An exposed β-strand poses a double chemical problem for a binder. Its backbone amides and carbonyls need hydrogen-bond partners to replace water, while its side chains need a surface that matches their shape and polarity. The target here, a DUF4280 domain-containing protein from Bacillota, offers such a strand with charged loops nearby. Structures and binding outcomes throughout are predictions, with no measured affinities behind them.

Target sequence: MSENEFYIVRGAQMVCSCGSHKRRINLPESHGSYVNDKPMMNEGDYLFHVNVPHFGICTSPLNPSGETIYLIAENGQTISGKPCCPLQMGKWMQAKENAIVDGKPALTTVSRLVCGYQNNKGEQGSGDQQDKEGITFITNGQQDT

Starting 63-residue minibinder: QYKKMPPSKKQLKAAEKILEREIKKAKKEKKKKGGKGPVKKSVYIFFQNGDNFYYLKFNIYVN

The predicted pose of the binder on its target:
Amino acid sequence: MSENEFYIVRGAQMVCSCGSHKRRINLPESHGSYVNDKPMMNEGDYLFHVNVPHFGICTSPLNPSGETIYLIAENGQTISGKPCCPLQMGKWMQAKENAIVDGKPALTTVSRLVCGYQNNKGEQGSGDQQDKEGITFITNGQQDT
Amino acid sequence: QYKKMPPSKKQLKAAEKILEREIKKAKKEKKKKGGKGPVKKSVYIFFQNGDNFYYLKFNIYVN
């Protein structure tokens, strides 16, 4: 596959395979590196509620929440379900090791973050780790104006 | 400076319906327990505003 790898900047859109909504990666204070005047992200930018907002309703059967939350769209339409309550499993994976941003590898469009409640199609992780999708980027953020 | 957008009228109306339903459920739950003790629950309602959500926590208490 001839896939171009792009650096991630603040505002890049992310998805969780079990989440109801796309979210944008956040960076409260720039690391001091930029692509087209937009601040670059590094593998240390993995903290839920700081860099990675919750993805709304979570459909994972592994999510242990007994809570039900309600999400109300701007037009009043409502959905409900378990909240995204991600289980931190470590830093971003597949960052670009030879591109350093504030002492850590830069994030790219192939970088992935694992939530412990993600298991592709509800399968147990019996040694087939490649089926975990994780949290992934669907944009690099560089085209936002 | 943090900017907070108020919920739309449609969002507030939907939230009122949700809360009324949850209060009714809590009253029904108390009757199911034979009137023993209070029923306490929190209801989290998230209002979508563009690419973001903000939420209010509502505490329901039926004594």

The binder's first strand pairs with the target's backbone at Tyr70 and Ile72, and its helix lies over those two side chains. The binder's second strand and the loop before it reach the target's His21, Arg23, Arg24 and His54. Every swap is in the binder, and each mutant is compared with the template, the best design so far.

The first mutant combines Ser8 to Tyr, Gln11 to Asp, Ile18 to Glu and Gln48 to Leu, which makes predicted binding much weaker. No reliable pose emerges. In the template, loop residue Ser8 and helix residue Gln11 hydrogen-bond to the target's backbone, Ile18 in the helix covers its Tyr70 and Ile72, and Gln48 joins the strand pairing. A charge in place of Ile18 is plausibly costly, but the four effects cannot be separated.

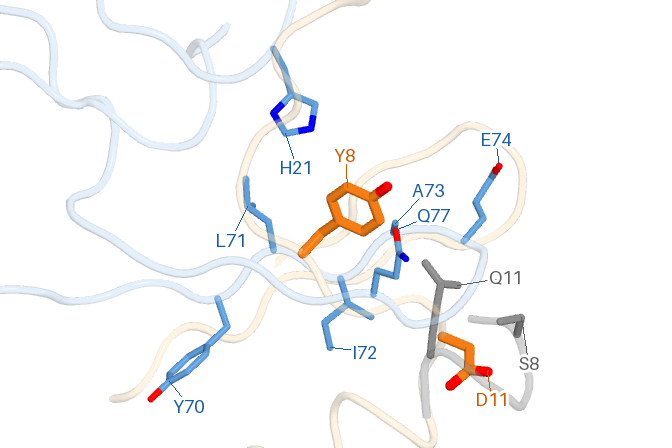
Gln11 to Asp and Ser8 to Tyr, overlaid on the template's pose near target Ile72, Ala73 and Glu74, with old side chains gray, new ones orange and target residues blue. Each close-up shows one of several predicted models, with close polar atoms joined by dashes; the discussion ignores those that don't recur across predictions.

Given Gln11 to Phe alone, predicted binding drops. Glutamine hydrogen-bonds to the target's backbone at Ile72 and Ala73, whereas the ring only rests against Ile72. Binder Ser8 also loses its bond to target Glu74. New hydrogen bonds from binder Lys10 and Gln48 apparently fail to compensate.

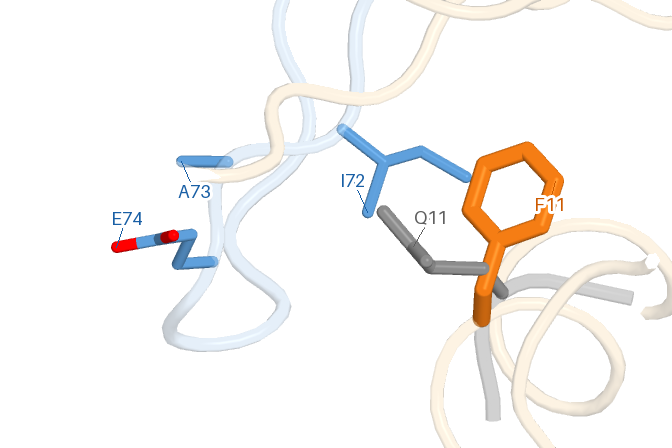
Gln11 to Phe beside target Ile72, Ala73 and Glu74.

Judged against the template, Ala14 to Phe with Asn52 to Gln greatly diminishes predicted binding. The complex cannot be modelled with confidence. Ala14 holds only a methyl group between the helix and target Ile72, so a ring may not fit. Asn52, in the second strand, only grazes target Arg23, though its swap could contribute.

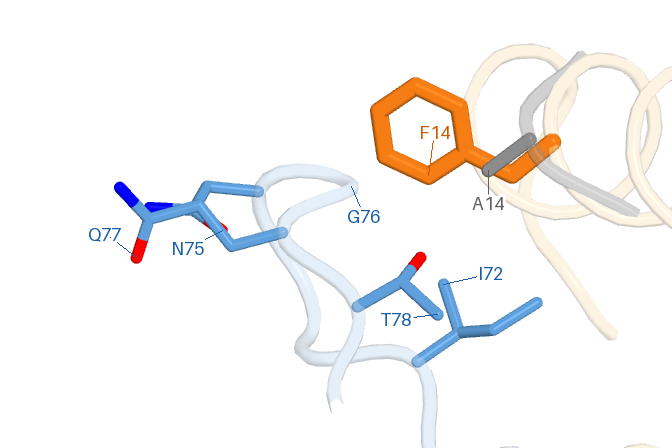
Ala14 to Phe, overlaid on the template's pose near target Ile72, Asn75 and Gly76.

Built into the first strand, Phe46 to Tyr tightens modelled binding, and this mutant becomes the template. The ring still lies against target Ile69 and Leu71, and the backbone pairing holds. Contact with target His54 lapses in this model, while binder Asp51 gains packing against target Arg24. The hydroxyl shows no new hydrogen bond, so the source of the gain is unclear.

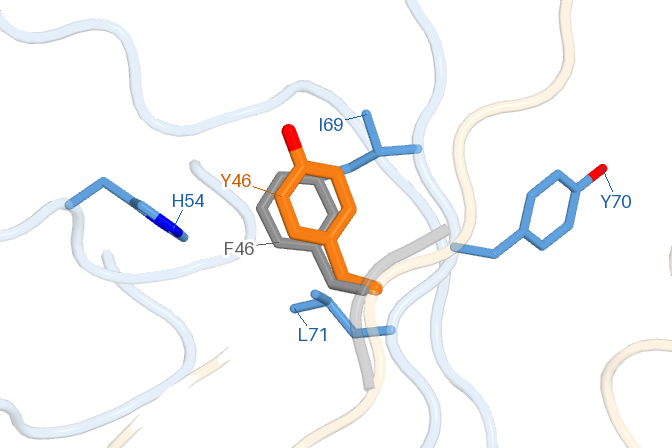
Phe46 to Tyr among target His54, Ile69, Tyr70 and Leu71.

Modelling suggests that with Met5 to Tyr and Phe53 to Leu the binder gains affinity, so both swaps are carried forward. Loop position 5 has no lasting target contact with either residue. In the second strand, Leu53 touches the same target residues as the ring it replaces: His21, Arg23, His54 and Leu71. Leucine may fit there more comfortably, but neither swap can claim the gain alone.

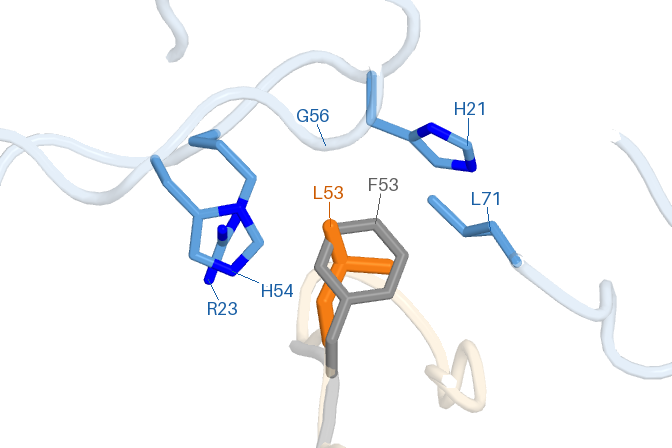
Phe53 to Leu among target His21, Arg23, His54 and Leu71.

Ser8 to Pro with Asn52 to Asp makes little difference to predicted binding, and the template stays. Proline gives up serine's hydrogen bond to the backbone of target Glu74, while position 52 stays off the interface. Binder Gln48 picks up contact with target Ala73. The bond from position 8 seems dispensable here.

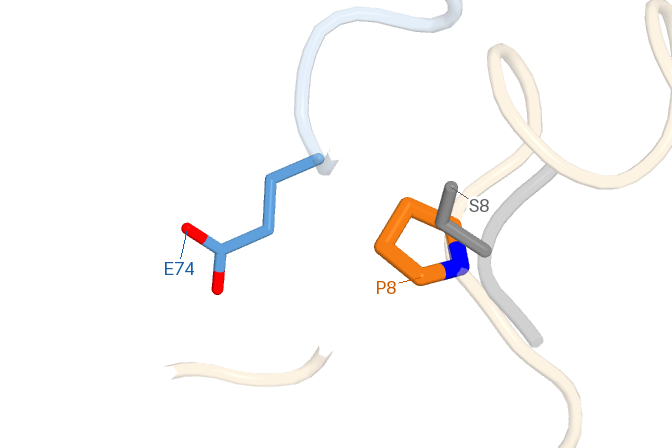
Ser8 to Pro near target Glu74.

Given Glu22 to Arg, Phe47 to Trp, Asp51 to Leu and Leu53 to Tyr, predicted binding falls steeply. In the helix, Arg22 keeps a hydrogen bond to target Tyr70 but loses the packing, and Trp47 in the first strand hardly reaches target Ile72. Leu51, in the loop, cannot form aspartate's salt bridge with target Arg24. Tyr53 hydrogen-bonds to target His21 but packs only against Leu71. Any of these losses could contribute.

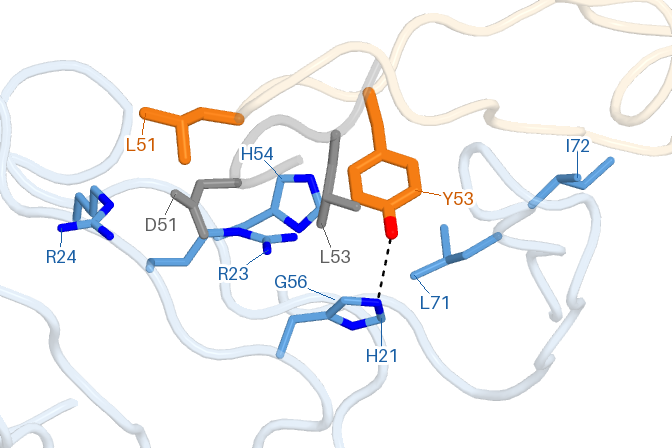
Leu53 to Tyr and Asp51 to Leu near target His21, Arg23, Arg24, His54 and Leu71.

Relative to the template, Gly50 to Ile sharply reduces predicted binding. Gly50 sits in the loop between the binder's strands and hydrogen-bonds through its backbone to target Glu74. Isoleucine loses that bond and finds no stable contact of its own. Glycine can adopt backbone angles that β-branched residues resist, so the turn probably suffers.

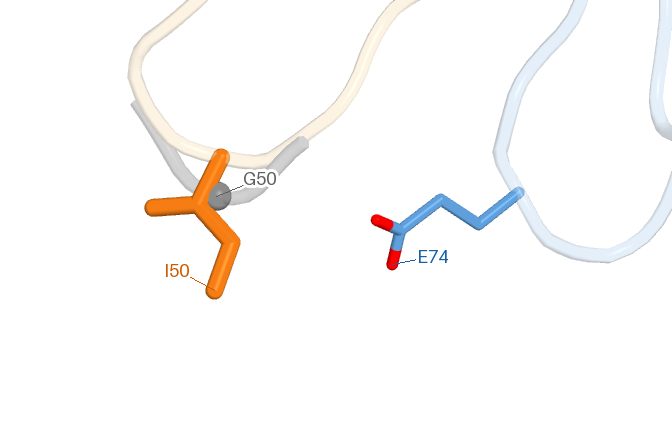
Gly50 to Ile near target Glu74.

Introduced into the template, Leu53 to Ser greatly loosens modelled binding. Serine forms a hydrogen bond to target Arg23 but abandons leucine's packing against His21, Arg23, His54 and Leu71. Even polar residues such as histidine and arginine offer rings and methylene groups to pack against, and serine is presumably too small to cover them.

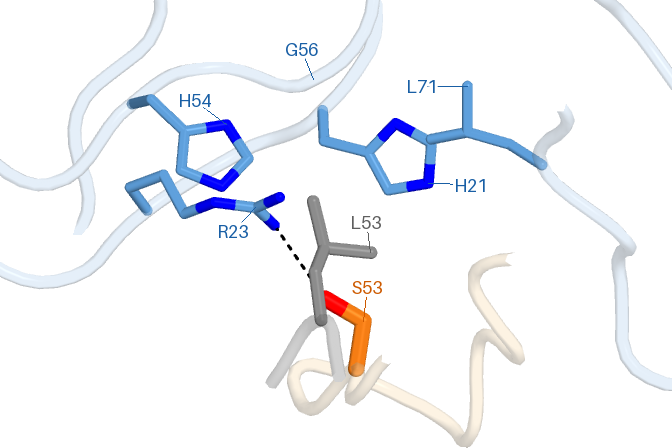
Leu53 to Ser among target His21, Arg23, His54 and Leu71.

Modelling suggests that with Asn49 to Leu and Gly50 to Asp the binder loses affinity. At the end of the first strand, Leu49 packs against target Glu74, which asparagine only brushed. Asp50, however, loses glycine's backbone bond and brings a negative charge near that glutamate. Repulsion or an altered turn may outweigh the added packing.

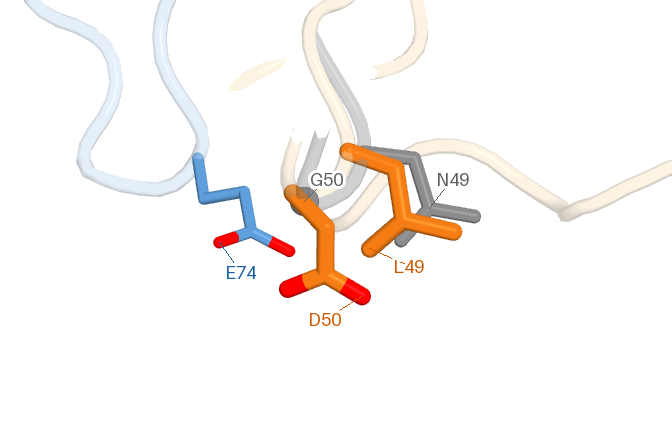
Gly50 to Asp and Asn49 to Leu beside target Glu74.

Gln11 to His with Gly50 to Gln makes predicted binding weaker. Histidine keeps the hydrogen bond to target Ala73 but not the one to Ile72, and binder Ser8 again lets go of target Glu74. Gln50 preserves the backbone bond to Glu74. The cost may lie in histidine's incomplete imitation of glutamine, in a strained turn, or in both.

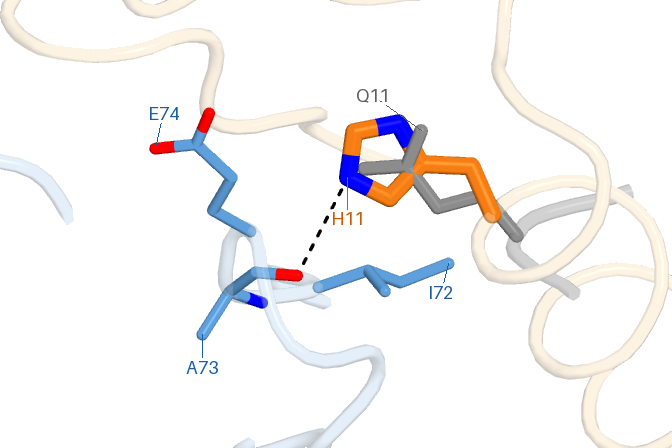
Gln11 to His beside target Ile72, Ala73 and Glu74.

Given Ser8 to Asn, Glu20 to Arg, Asn49 to Asp and Tyr55 to Met, predicted binding rises, and all four enter the template. Asn8 bonds to the backbone of target Glu74 just as serine does. Position 20 in the helix and position 55 in the second strand make no persistent target contact, and Asp49 brings a like charge close to Glu74. These contacts do not explain the gain, but a nearby negative charge is evidently tolerable at position 49.

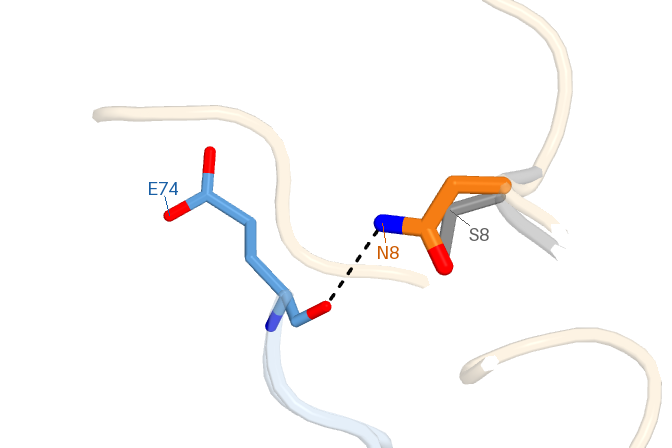
Ser8 to Asn beside target Glu74.

Judged against this template, Lys33 to Arg with Phe47 to Tyr diminishes predicted binding. Helix position 33 stays clear of the target, and either ring at position 47 lies against target Ile72. The contacts leave the loss unexplained, although a hydroxyl could be awkward in nonpolar surroundings.

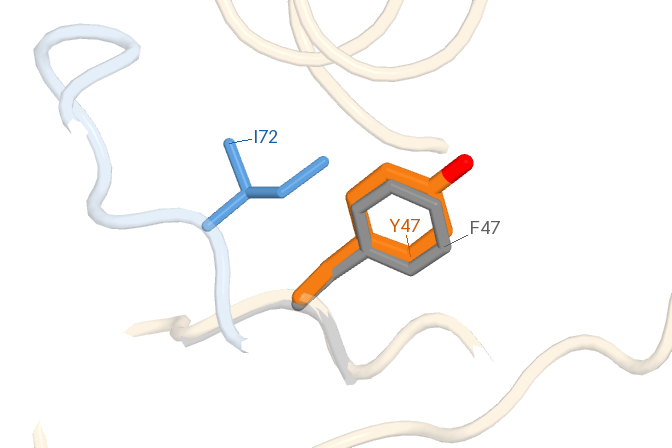
Phe47 to Tyr beside target Ile72.

Placed together in the first strand, Ile45 to Arg and Tyr46 to Asp severely loosen modelled binding. The model settles on no trustworthy pose. In the template, Ile45 meets target Ile72, while Tyr46 covers target His54, Ile69 and Leu71 and pairs with the target's backbone. Charged groups are expensive to strip of water, which probably makes them poor replacements here.

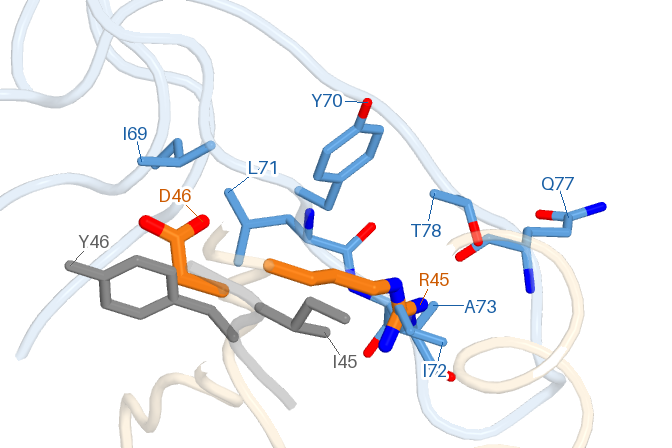
Tyr46 to Asp and Ile45 to Arg, overlaid on the template's pose along target Ile69, Tyr70, Leu71 and Ile72.

Modelling suggests that with Gln11 to Phe and Phe47 to Trp the binder loses a great deal of affinity. Again there is no dependable pose. Both original residues touch target Ile72, one from the helix and one from the strand. Phe11 has already proved unfavorable in an earlier template, and a second enlarged side chain may crowd the same spot.

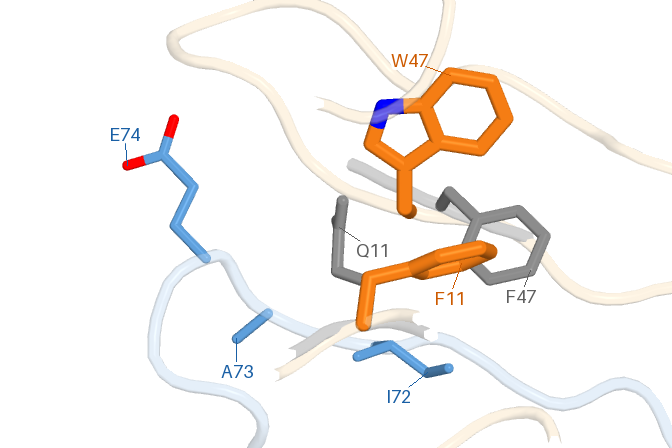
Gln11 to Phe and Phe47 to Trp near target Ile72, Ala73 and Glu74.

Lys10 to Leu, Ile18 to Met, Glu22 to Ala and Phe47 to Gly together make predicted binding far weaker. The binder's placement becomes uncertain. The three helix swaps alter residues that touch target Asn75, Tyr70 and Ile72, while glycine removes a whole ring from beside Ile72 and tends to destabilize strands. No single swap can be blamed.

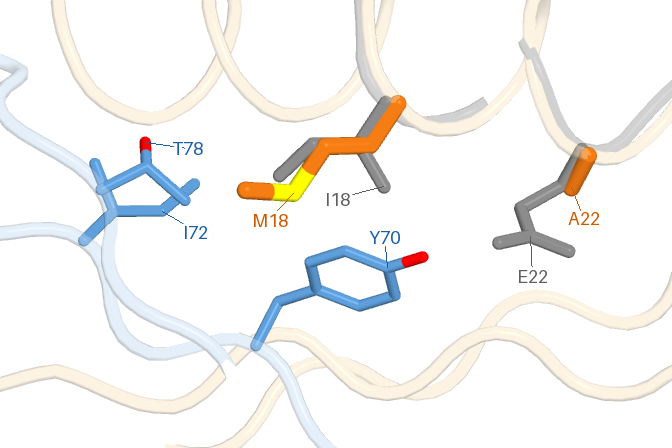
Ile18 to Met and Glu22 to Ala, overlaid on the template's pose near target Tyr70, Ile72 and Thr78.

Given Phe47 to Tyr by itself, predicted binding drops. The ring still touches target Ile72, so the added hydroxyl is enough to incur a cost without the swap at Lys33. Perhaps it is partly buried with no partner, though the contacts do not show this.

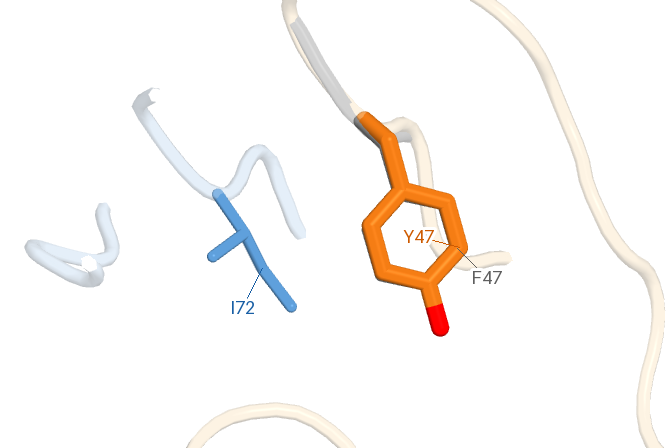
Phe47 to Tyr as a single swap, next to target Ile72.

Compared with the template, Asp51 to Glu lowers predicted binding. From the loop, aspartate forms a salt bridge and packs with target Arg24, hydrogen-bonds to target Gln13, and bonds through its backbone to target Arg23. Glutamate only skims all three. The charge is unchanged, so one extra methylene apparently puts the carboxylate out of position.

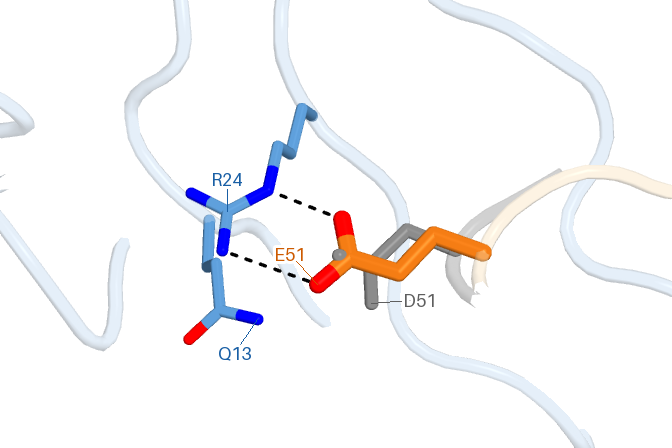
Asp51 to Glu near target Gln13 and Arg24.

Introduced into the helix, Arg21 to Gln with Glu22 to Ile roughly preserves modelled binding, and the template is retained. Position 21 loses a marginal contact with target Tyr70, and Ile22 replaces a hydrogen bond to that tyrosine with packing. Binder Leu53 also loses touch with target His54. Tyrosine offers both a hydroxyl and a ring, which may let it accept either kind of partner.

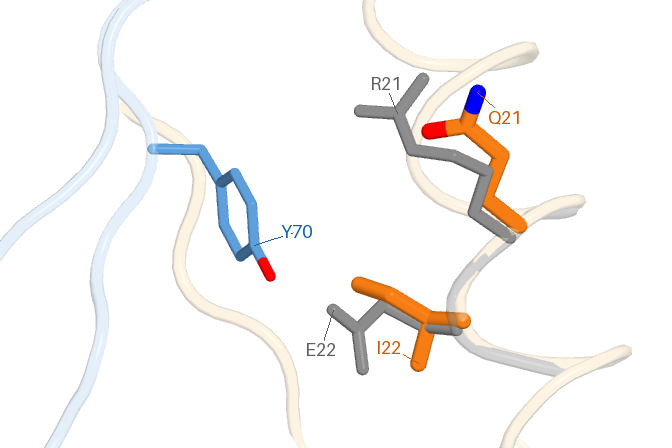
Glu22 to Ile and Arg21 to Gln beside target Tyr70.

The best design overall thus carries Met5 to Tyr, Ser8 to Asn, Glu20 to Arg, Phe46 to Tyr, Asn49 to Asp, Phe53 to Leu and Tyr55 to Met. It is predicted to bind far better than the starting design, with a confidently modelled interface.

Final sequence: QYKKYPPNKKQLKAAEKILRREIKKAKKEKKKKGGKGPVKKSVYIYFQDGDNLYMLKFNIYVN

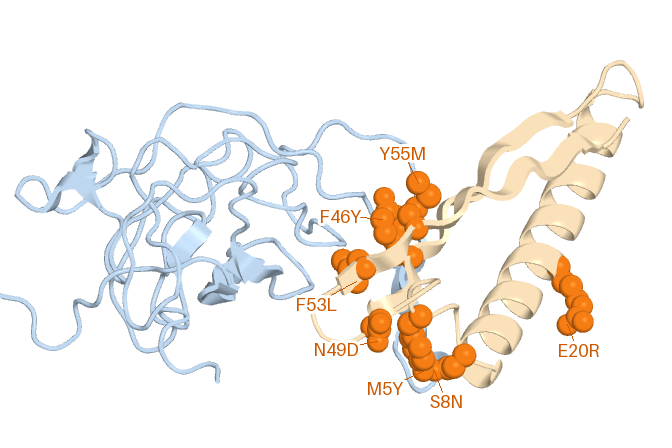
The final complex, with the target pale blue, the binder pale orange and side chains that differ from the start as orange spheres.

For this target, the predictions favor a binder whose residues 44, 46 and 48 pair with the backbone of target Tyr70 and Ile72. Around the Ile72 side chain they favor a close nonpolar cover from binder Ala14, Ile18, Ile45 and Phe47, though only position 47 is tested alone. Tyrosine at binder position 46 suits target Ile69 and Leu71, and a medium-sized hydrophobe such as leucine at 53 suits the patch formed by target His21, Arg23, His54 and Leu71.

Among polar contacts, the predictions favor glutamine at binder position 11 for the target's backbone, glycine at 50 for the turn beside target Glu74, and the short carboxylate of aspartate at 51 for target Arg24. Binder positions 8 and 22 appear more forgiving. The things to avoid are charges in the nonpolar cover, extra bulk or a hydroxyl next to target Ile72, a small polar residue at 53, a branched side chain at 50, and a longer acid at 51.